# Nanobody substitutions against a TerB family protein

The target is a TerB family tellurite resistance protein from Flavobacteriaceae, possibly a single domain of it.

Target sequence: MSEYLKYNISFYQNLGKLFYAIAAADKVVKAEELTKLQELIENDLLTSHIVNAESKADAQNAIINTFVWLDNDNEYNAEACYNSFVSFLDENRALFSNEINSVIMKIAGKISSSFSGQNKSELIMLAKLNLELKKQHAD

Starting nanobody, numbered sequentially along the chain: EVQLVESGGGLVQAGGSLRLFCAASGFTVSKYNMAWLRQAPGKRREWVALIYTSGRTSYADSVKDRFTISRDNAKNTVSLQMNSLKPEDTAIYFCARLKFLSPILWGQGTQVTVSS

In silico complex, binder last:
Amino acid sequence: MSEYLKYNISFYQNLGKLFYAIAAADKVVKAEELTKLQELIENDLLTSHIVNAESKADAQNAIINTFVWLDNDNEYNAEACYNSFVSFLDENRALFSNEINSVIMKIAGKISSSFSGQNKSELIMLAKLNLELKKQHAD
Amino acid sequence: EVQLVESGGGLVQAGGSLRLFCAASGFTVSKYNMAWLRQAPGKRREWVALIYTSGRTSYADSVKDRFTISRDNAKNTVSLQMNSLKPEDTAIYFCARLKFLSPILWGQGTQVTVSS
Repeated sequence: MSEYLKYNISFYQNLGKLFYAIAAADKVVKAEELTKLQELIENDLLTSHIVNAESKADAQNAIINTFVWLDNDNEYNAEACYNSFVSFLDENRALFSNEINSVIMKIAGKISSSFSGQNKSELIMLAKLNLELKKQHAD
Repeated sequence: EVQLVESGGGLVQAGGSLRLFCAASGFTVSKYNMAWLRQAPGKRREWVALIYTSGRTSYADSVKDRFTISRDNAKNTVSLQMNSLKPEDTAIYFCARLKFLSPILWGQGTQVTVSS
């Protein structure tokens, strides 16, 4: 009935890197944007069958803590955070099923539209993300 | 044992002020990003203010210029000065510690009620 948990804390930390990269593209992140991110995680990620009930708080905390940590230092620009996520994705493509990729793209798109009007940097990053998530699993 | 205890809540008239305090034990507040969140009845928790290890601060637009987050490293506390209070500020206010690779730590909260 329930599926085995296959995602560890590092997976959720890397989602935090990705969501920060999108949110921080060409702008300063505000505290109210953390509230919006928390709601997106609750509504779209934690309602999925991918995250079991026991892990939901840990998943949310890992994403939010990573996001805030990256925002603190101001040394982590959006492109660097995106590239770090892509490196994790490349090393762990077996974890990125079509189902989780659809959820990731949904949240990423909502962050782009909710946190700022669409700009060229955000659109380029979303397009690149979509292509990266569609790449075939490596053997 | 790590712990956060909020205090300073109460009933206040619209336009009034309150100062909330968050006492930390078991860790040093200046080593972590600290935050205030709030939860109104029937609503989800929302992030109100953050103070980063660097000393930078960040606020929700709804409280900007009315609320000030600060920390007192000598007393190991974080505080939230709340001015020009409005009825929509009525909520339970929670202090939170964000630690890399760890769950968010937060306390039981303190009630703030703003009457019109």

All structures and outcomes here are computed, and none has been measured in the lab.

## Candidate 1: Ser58→Gly

The starting nanobody is the first baseline. Its Ser58, in CDR2, hydrogen-bonds to the backbone of target Ala31. With glycine there, predicted affinity falls sharply.

The candidate cannot be placed on the target with confidence, so its contacts are unknown. Glycine removes the side chain and makes the backbone more flexible, and either change could unsettle this part of CDR2. Ser58 stays.

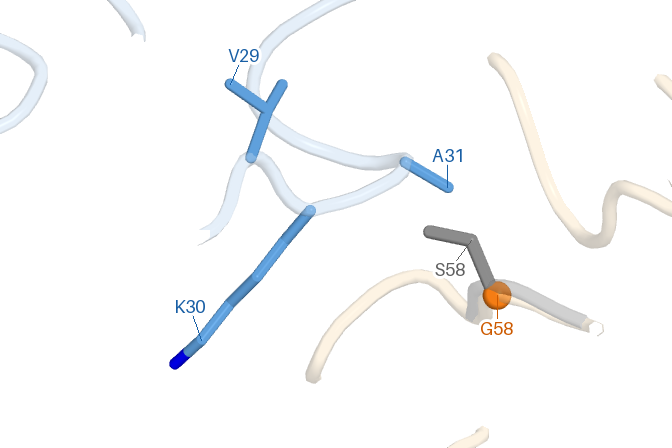
Ser58→Gly laid onto the baseline pose near target Val29, Lys30 and Ala31, with the old side chain gray, the new one orange and target residues blue. In every panel, a dashed line is a polar contact in that particular model; the description keeps to bonds found in a majority of the models.

## Candidate 2: Lys99→Ala and Phe100→Met

In CDR3, Lys99 makes a backbone hydrogen bond to target Asn65, and Phe100 rests against target Trp69. Predicted affinity rises, and this candidate becomes the baseline.

Ala99 keeps the bond, which needs no lysine side chain. Met100 touches target Thr66 as well as Trp69. Elsewhere, binder Ser54 gains a hydrogen bond to target Asn72, while binder Asn33 loses contact with it. Flexible methionine may fit this helical surface better than a rigid ring, but neither substitution is tested alone.

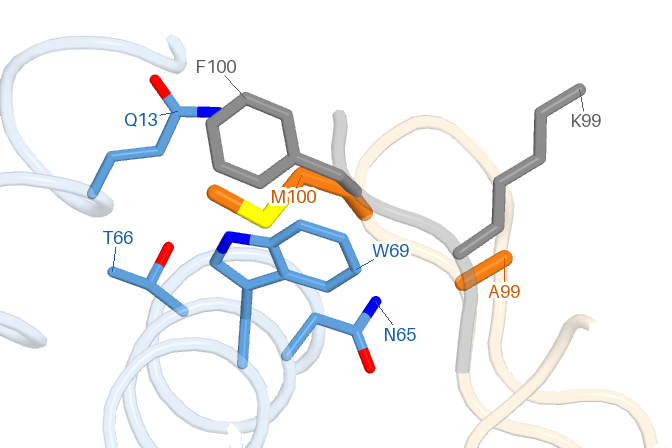
Lys99→Ala and Phe100→Met, with target Gln13, Asn65, Thr66 and Trp69.

## Candidate 3: Tyr32→Ile

Tyr32, in CDR1, has no consistent contact with the target. The substitution leaves predicted affinity about the same.

Ile32 makes no steady contact either, which probably explains the tolerance. Binder Ile104 settles against target Asn61, Ile64 and Asn65 without evident benefit. The baseline is unchanged.

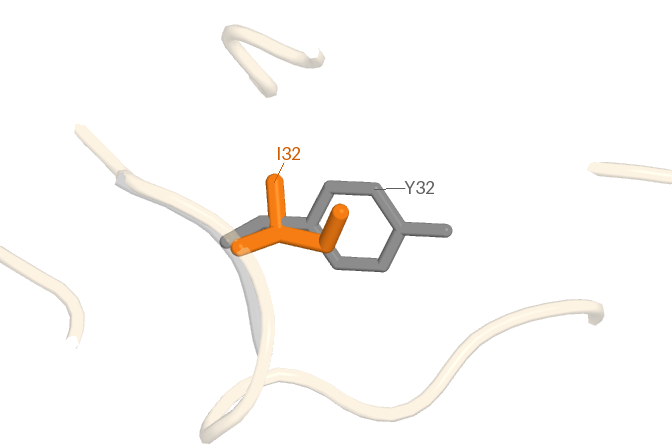
Tyr32→Ile, with no target residue close enough to draw.

## Candidate 4: Leu50→Tyr and Ser54→Glu

Both positions are in CDR2. Leu50 sits against the nonpolar target residues Ala31, Leu34 and Val68, and Ser54 hydrogen-bonds to target Asn72. Predicted affinity falls steeply.

No reliable binding mode emerges. Tyrosine may be too bulky for the space leucine fills, and glutamate brings negative charge toward a region containing target Asp71. This candidate cannot separate the two effects, and both substitutions are dropped.

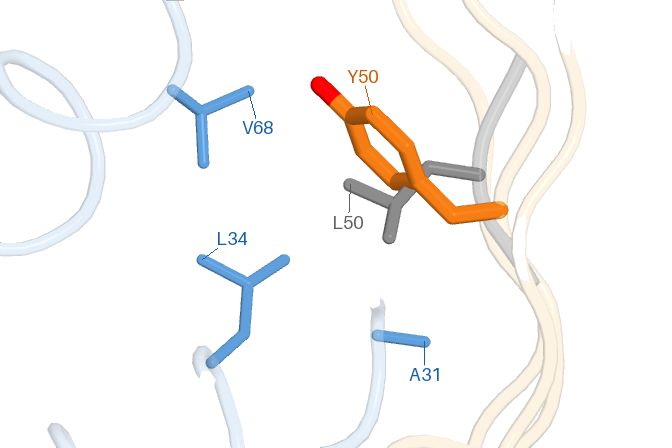
Leu50→Tyr, with target Ala31, Leu34 and Val68.

## Candidate 5: Asn33→Ala

Asn33, in CDR1, lies against target Val68. With alanine, predicted affinity holds roughly steady.

Ala33 only grazes target Val68 and Asn72. The binder's hydrogen bond from Ser54 to target Asn72 disappears, while the backbones of binder Thr53 and Arg45 gain bonds to target Asn72 and Gln38, respectively. The asparagine amide seems to contribute little. The baseline keeps Asn33.

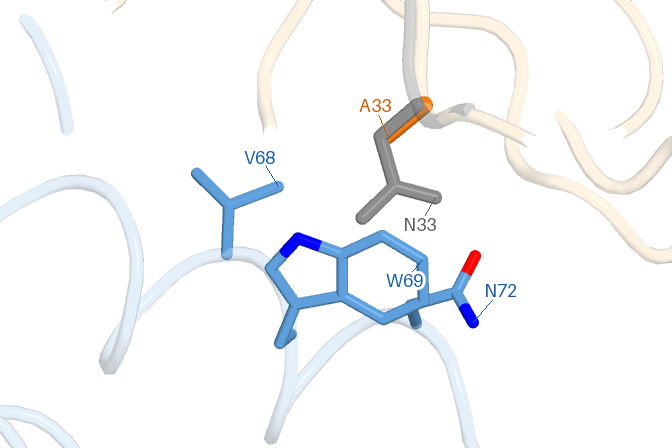
Asn33→Ala, with target Val68, Trp69 and Asn72.

## Candidate 6: Tyr52→Leu and Pro103→Met

Tyr52, in CDR2, packs against target Val68, Asp71 and Asn72 and hydrogen-bonds to Asp71. Pro103, in CDR3, just brushes target Asn61. The pair brings a large fall in predicted affinity.

The modelled complex is too uncertain to read contacts from. Leucine lacks tyrosine's ring and hydroxyl, and replacing proline may loosen CDR3, so either could contribute. Neither is kept.

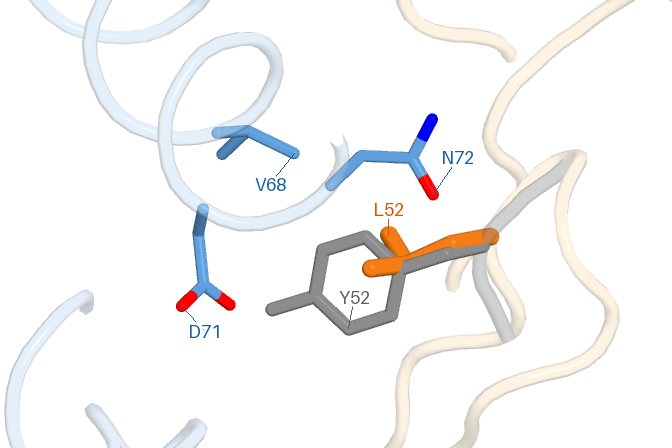
Tyr52→Leu, with target Val68, Asp71 and Asn72.

## Candidate 7: Tyr52→Gln

Glutamine replaces the tyrosine that spans target Val68, Asp71 and Asn72 and bonds to Asp71. Predicted affinity falls.

Gln52 keeps the hydrogen bond and the Asn72 contact but no longer packs against Val68 or Asp71. Binder Leu50 also loses target Ala31 and Leu34, and binder Ser58 loses its bond to Ala31. A hydrogen bond alone appears insufficient, perhaps because the ring also supports neighboring contacts. Tyr52 is retained.

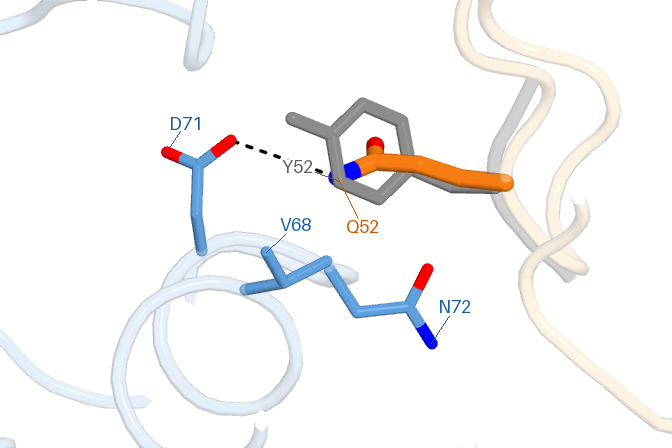
Tyr52→Gln, with target Val68, Asp71 and Asn72.

## Candidate 8: Tyr52→Leu

Leucine is now the only substitution, again replacing the tyrosine that contacts target Val68, Asp71 and Asn72. Predicted affinity falls below the baseline's.

Leu52 touches only Asn72. Binder Ser58 and Tyr59 lose their hydrogen bonds to target Ala31, and binder Asp61 stops packing against target Lys30. A nonpolar side chain alone does not seem to replace tyrosine either. The fall is smaller than in candidate 6, suggesting that Pro103→Met adds to the loss there. The baseline stands.

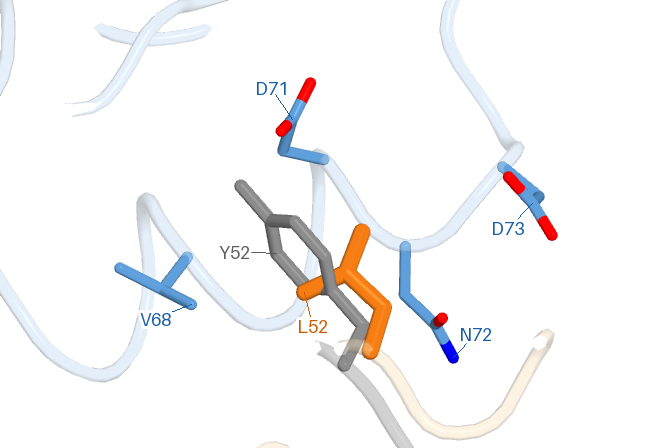
Tyr52→Leu, with target Val68, Asp71, Asn72 and Asp73.

## Candidate 9: Ile104→Tyr

Ile104, in CDR3, makes only light contact with target Asn61, Ile64 and Asn65. Tyrosine makes predicted affinity fall.

Tyr104 packs more firmly against Ile64 and Asn65, so the contacts do not explain the result. The substitution is not carried forward.

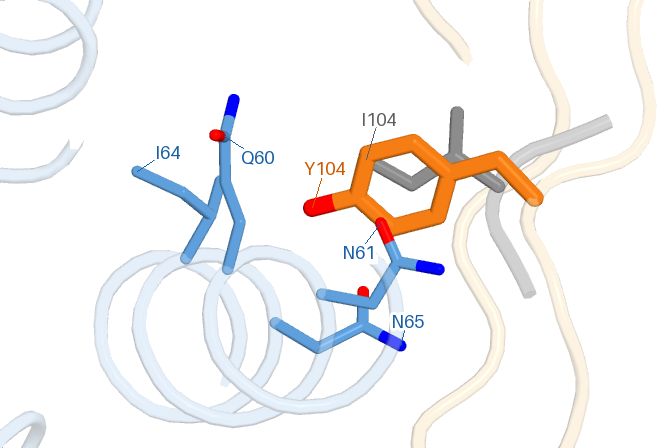
Ile104→Tyr, with target Gln60, Asn61, Ile64 and Asn65.

## Candidate 10: Ser54→Glu

This candidate changes only Ser54, the CDR2 residue hydrogen-bonded to target Asn72. The result is a fall in predicted affinity.

Glu54 scarcely reaches Asn72, and binder Tyr59 loses its backbone bond to target Ala31. Candidate 5 loses the Ser54 bond at no clear cost, so glutamate's length or charge is the likelier problem. Candidate 4 falls further, which suggests an additional penalty from Leu50→Tyr. Ser54 remains.

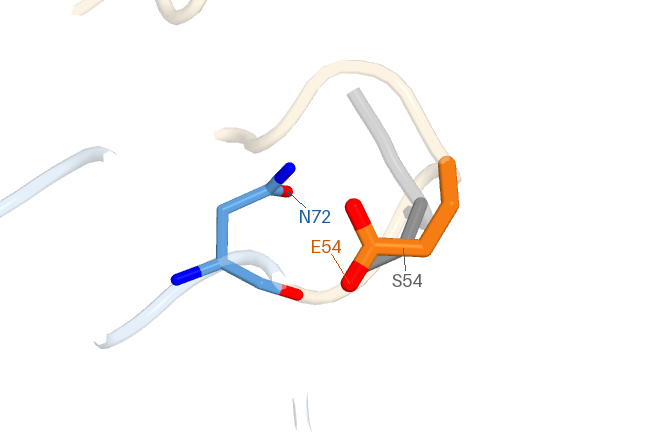
Ser54→Glu, with target Asn72.

## Candidate 11: Ser58→Ile

Isoleucine replaces the CDR2 serine that hydrogen-bonds to the backbone of target Ala31. Predicted affinity rises, making this the new baseline.

Ile58 gives up that bond and lightly touches target Val29, Lys30, Ala31 and Asp71. Binder Asn33 regains contact with target Asn72, while binder Ser54 loses its bond to Asn72 and binder Leu50 loses target Ala31. Taken with the glycine result, this suggests that filling the space or stiffening the backbone matters more than the hydroxyl, though such light contacts only partly explain the gain.

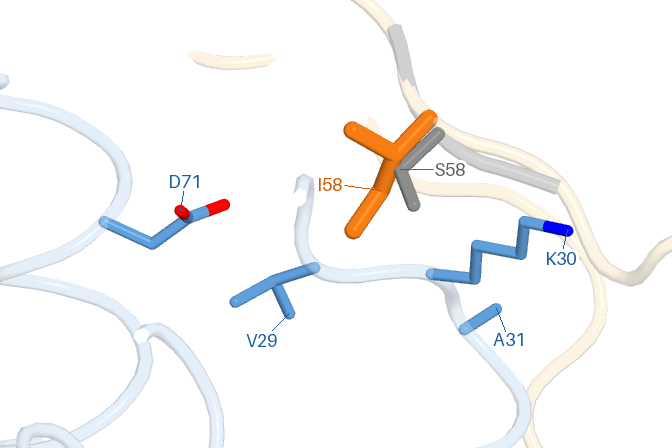
Ser58→Ile, with target Val29, Lys30, Ala31 and Asp71.

## Candidate 12: Tyr52→Leu

In the baseline carrying Ile58, Tyr52 still packs against target Val68, Asp71 and Asn72 and bonds to Asp71. With leucine, predicted affinity falls a long way.

Leu52 again keeps only Asn72. Binder Ile58 gains packing against target Ala31 as binder Trp47 loses it, and binder Ser54 recovers its bond to target Asn72. These shifts apparently cannot offset the missing ring and hydroxyl, so Tyr52 stays.

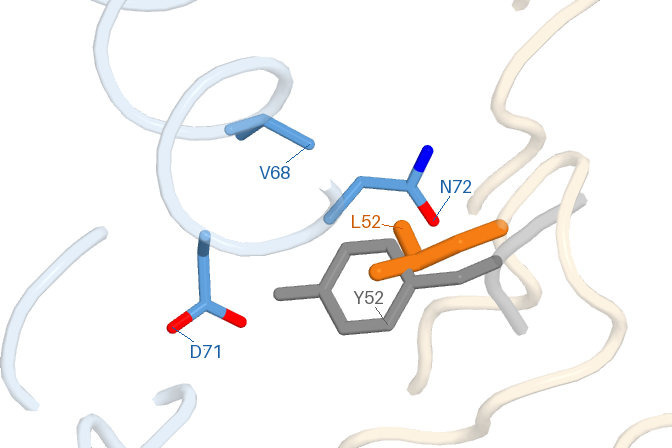
Tyr52→Leu, with target Val68, Asp71 and Asn72.

## Candidate 13: Asn33→Ile

Asn33, in CDR1, now contacts both Val68 and Asn72 of the target. Isoleucine brings a rise in predicted affinity and joins the baseline.

Ile33 keeps both contacts and adds target Trp69. Binder Thr53 also packs against Trp69 and gains a backbone bond to target Asn72, and the backbone of binder Leu98 bonds to Trp69. Binder Leu50 and Tyr52 lose contact with target Val68. Since alanine makes no clear difference, the benefit probably comes from a nonpolar side chain large enough to cover Val68 and reach Trp69.

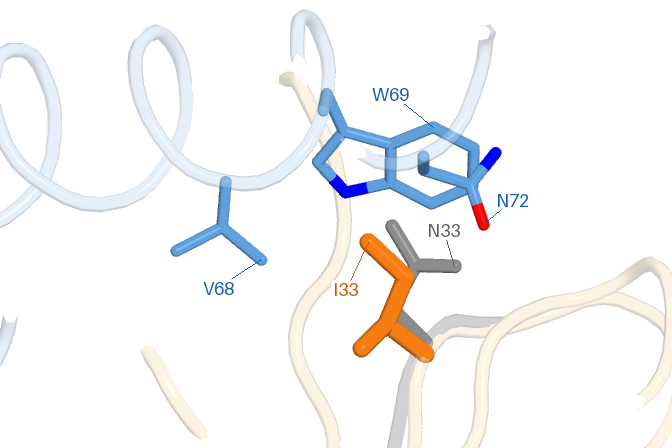
Asn33→Ile, with target Val68, Trp69 and Asn72.

## Candidate 14: Tyr59→Lys

Tyr59, in CDR2, shares a backbone-to-backbone hydrogen bond with target Ala31. Predicted affinity is essentially unchanged by lysine.

Lys59 makes the same bond, which uses no side-chain atoms, and this likely explains the tolerance. The baseline keeps Tyr59.

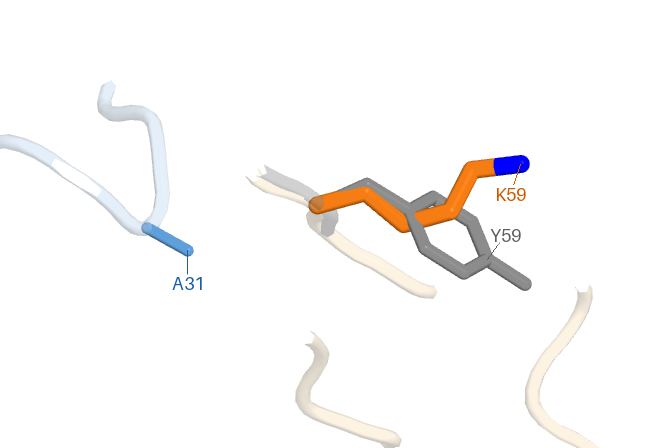
Tyr59→Lys, with target Ala31.

## Candidate 15: Tyr52→Glu and Tyr59→His

Tyr52 hydrogen-bonds to target Asp71 and packs against it and Asn72, while Tyr59 pairs with the backbone of target Ala31. Together, the substitutions cause predicted affinity to fall.

Glu52 still touches Asn72 but puts a negative charge beside Asp71. His59 loses the backbone bond and only skims target Ala31 and Glu32. Binder Ile58 gains packing against target Lys30 and Ala31, while binder Trp47 loses Ala31. Charge repulsion and loss of the ring at position 52 are plausible causes, but neither substitution is isolated. Both are discarded.

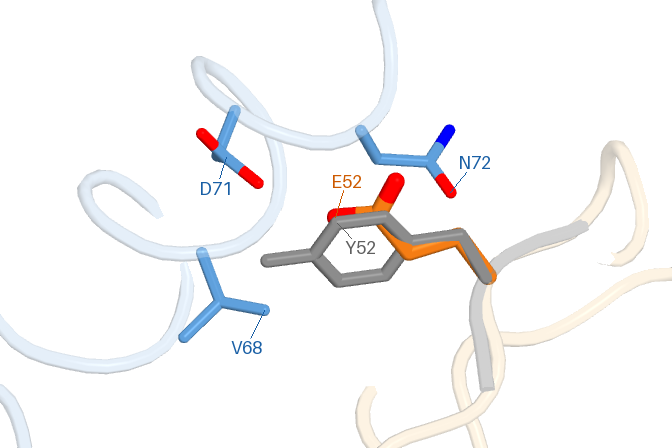
Tyr52→Glu, with target Val68, Asp71 and Asn72.

## The final design

Candidate 13 is the best design overall, carrying Asn33→Ile, Ser58→Ile, Lys99→Ala and Phe100→Met. Its predicted affinity is far above that of the starting nanobody, and its interface is modelled with confidence.

Final sequence: EVQLVESGGGLVQAGGSLRLFCAASGFTVSKYIMAWLRQAPGKRREWVALIYTSGRTIYADSVKDRFTISRDNAKNTVSLQMNSLKPEDTAIYFCARLAMLSPILWGQGTQVTVSS

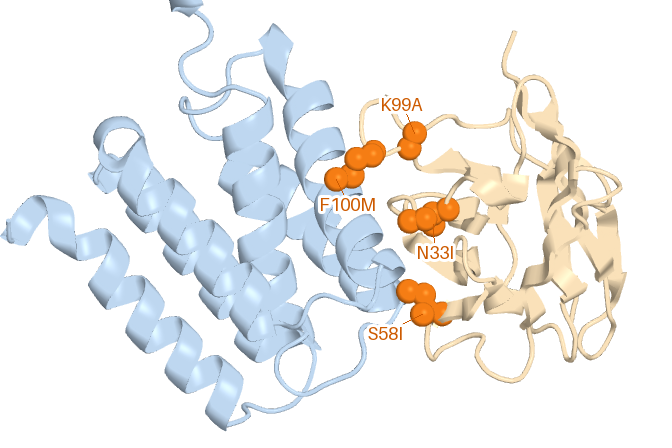
The whole final complex, with the target pale blue, the binder pale orange and side chains that differ from the start as orange spheres.

## What the target wants from a binder

The predictions favor nonpolar cover over the target helix bearing Val68 and Trp69, supplied by binder Ile33, Leu98 and Met100. Beside that patch, they favor tyrosine at binder position 52, whose ring and hydroxyl both appear to matter at target Asp71 and Asn72. Binder Thr53 and Arg56 add polar contacts there. Position 58 does best with isoleucine among the residues tried, while positions 59 and 99 bond through their backbones and appear less demanding.

The framework also carries much of the modelled interface, although these positions are never varied. Binder Trp47 lies against target Ala31, Leu34, Thr35 and Ile64, and binder Arg44 and Asp61 form salt bridges with target Glu42 and Lys30, respectively.

The predictions disfavor glycine at binder position 58, every tested replacement of Tyr52, glutamate at 54 and tyrosine at 104. Leu50→Tyr and Pro103→Met also look unfavorable, though each is seen only alongside another substitution.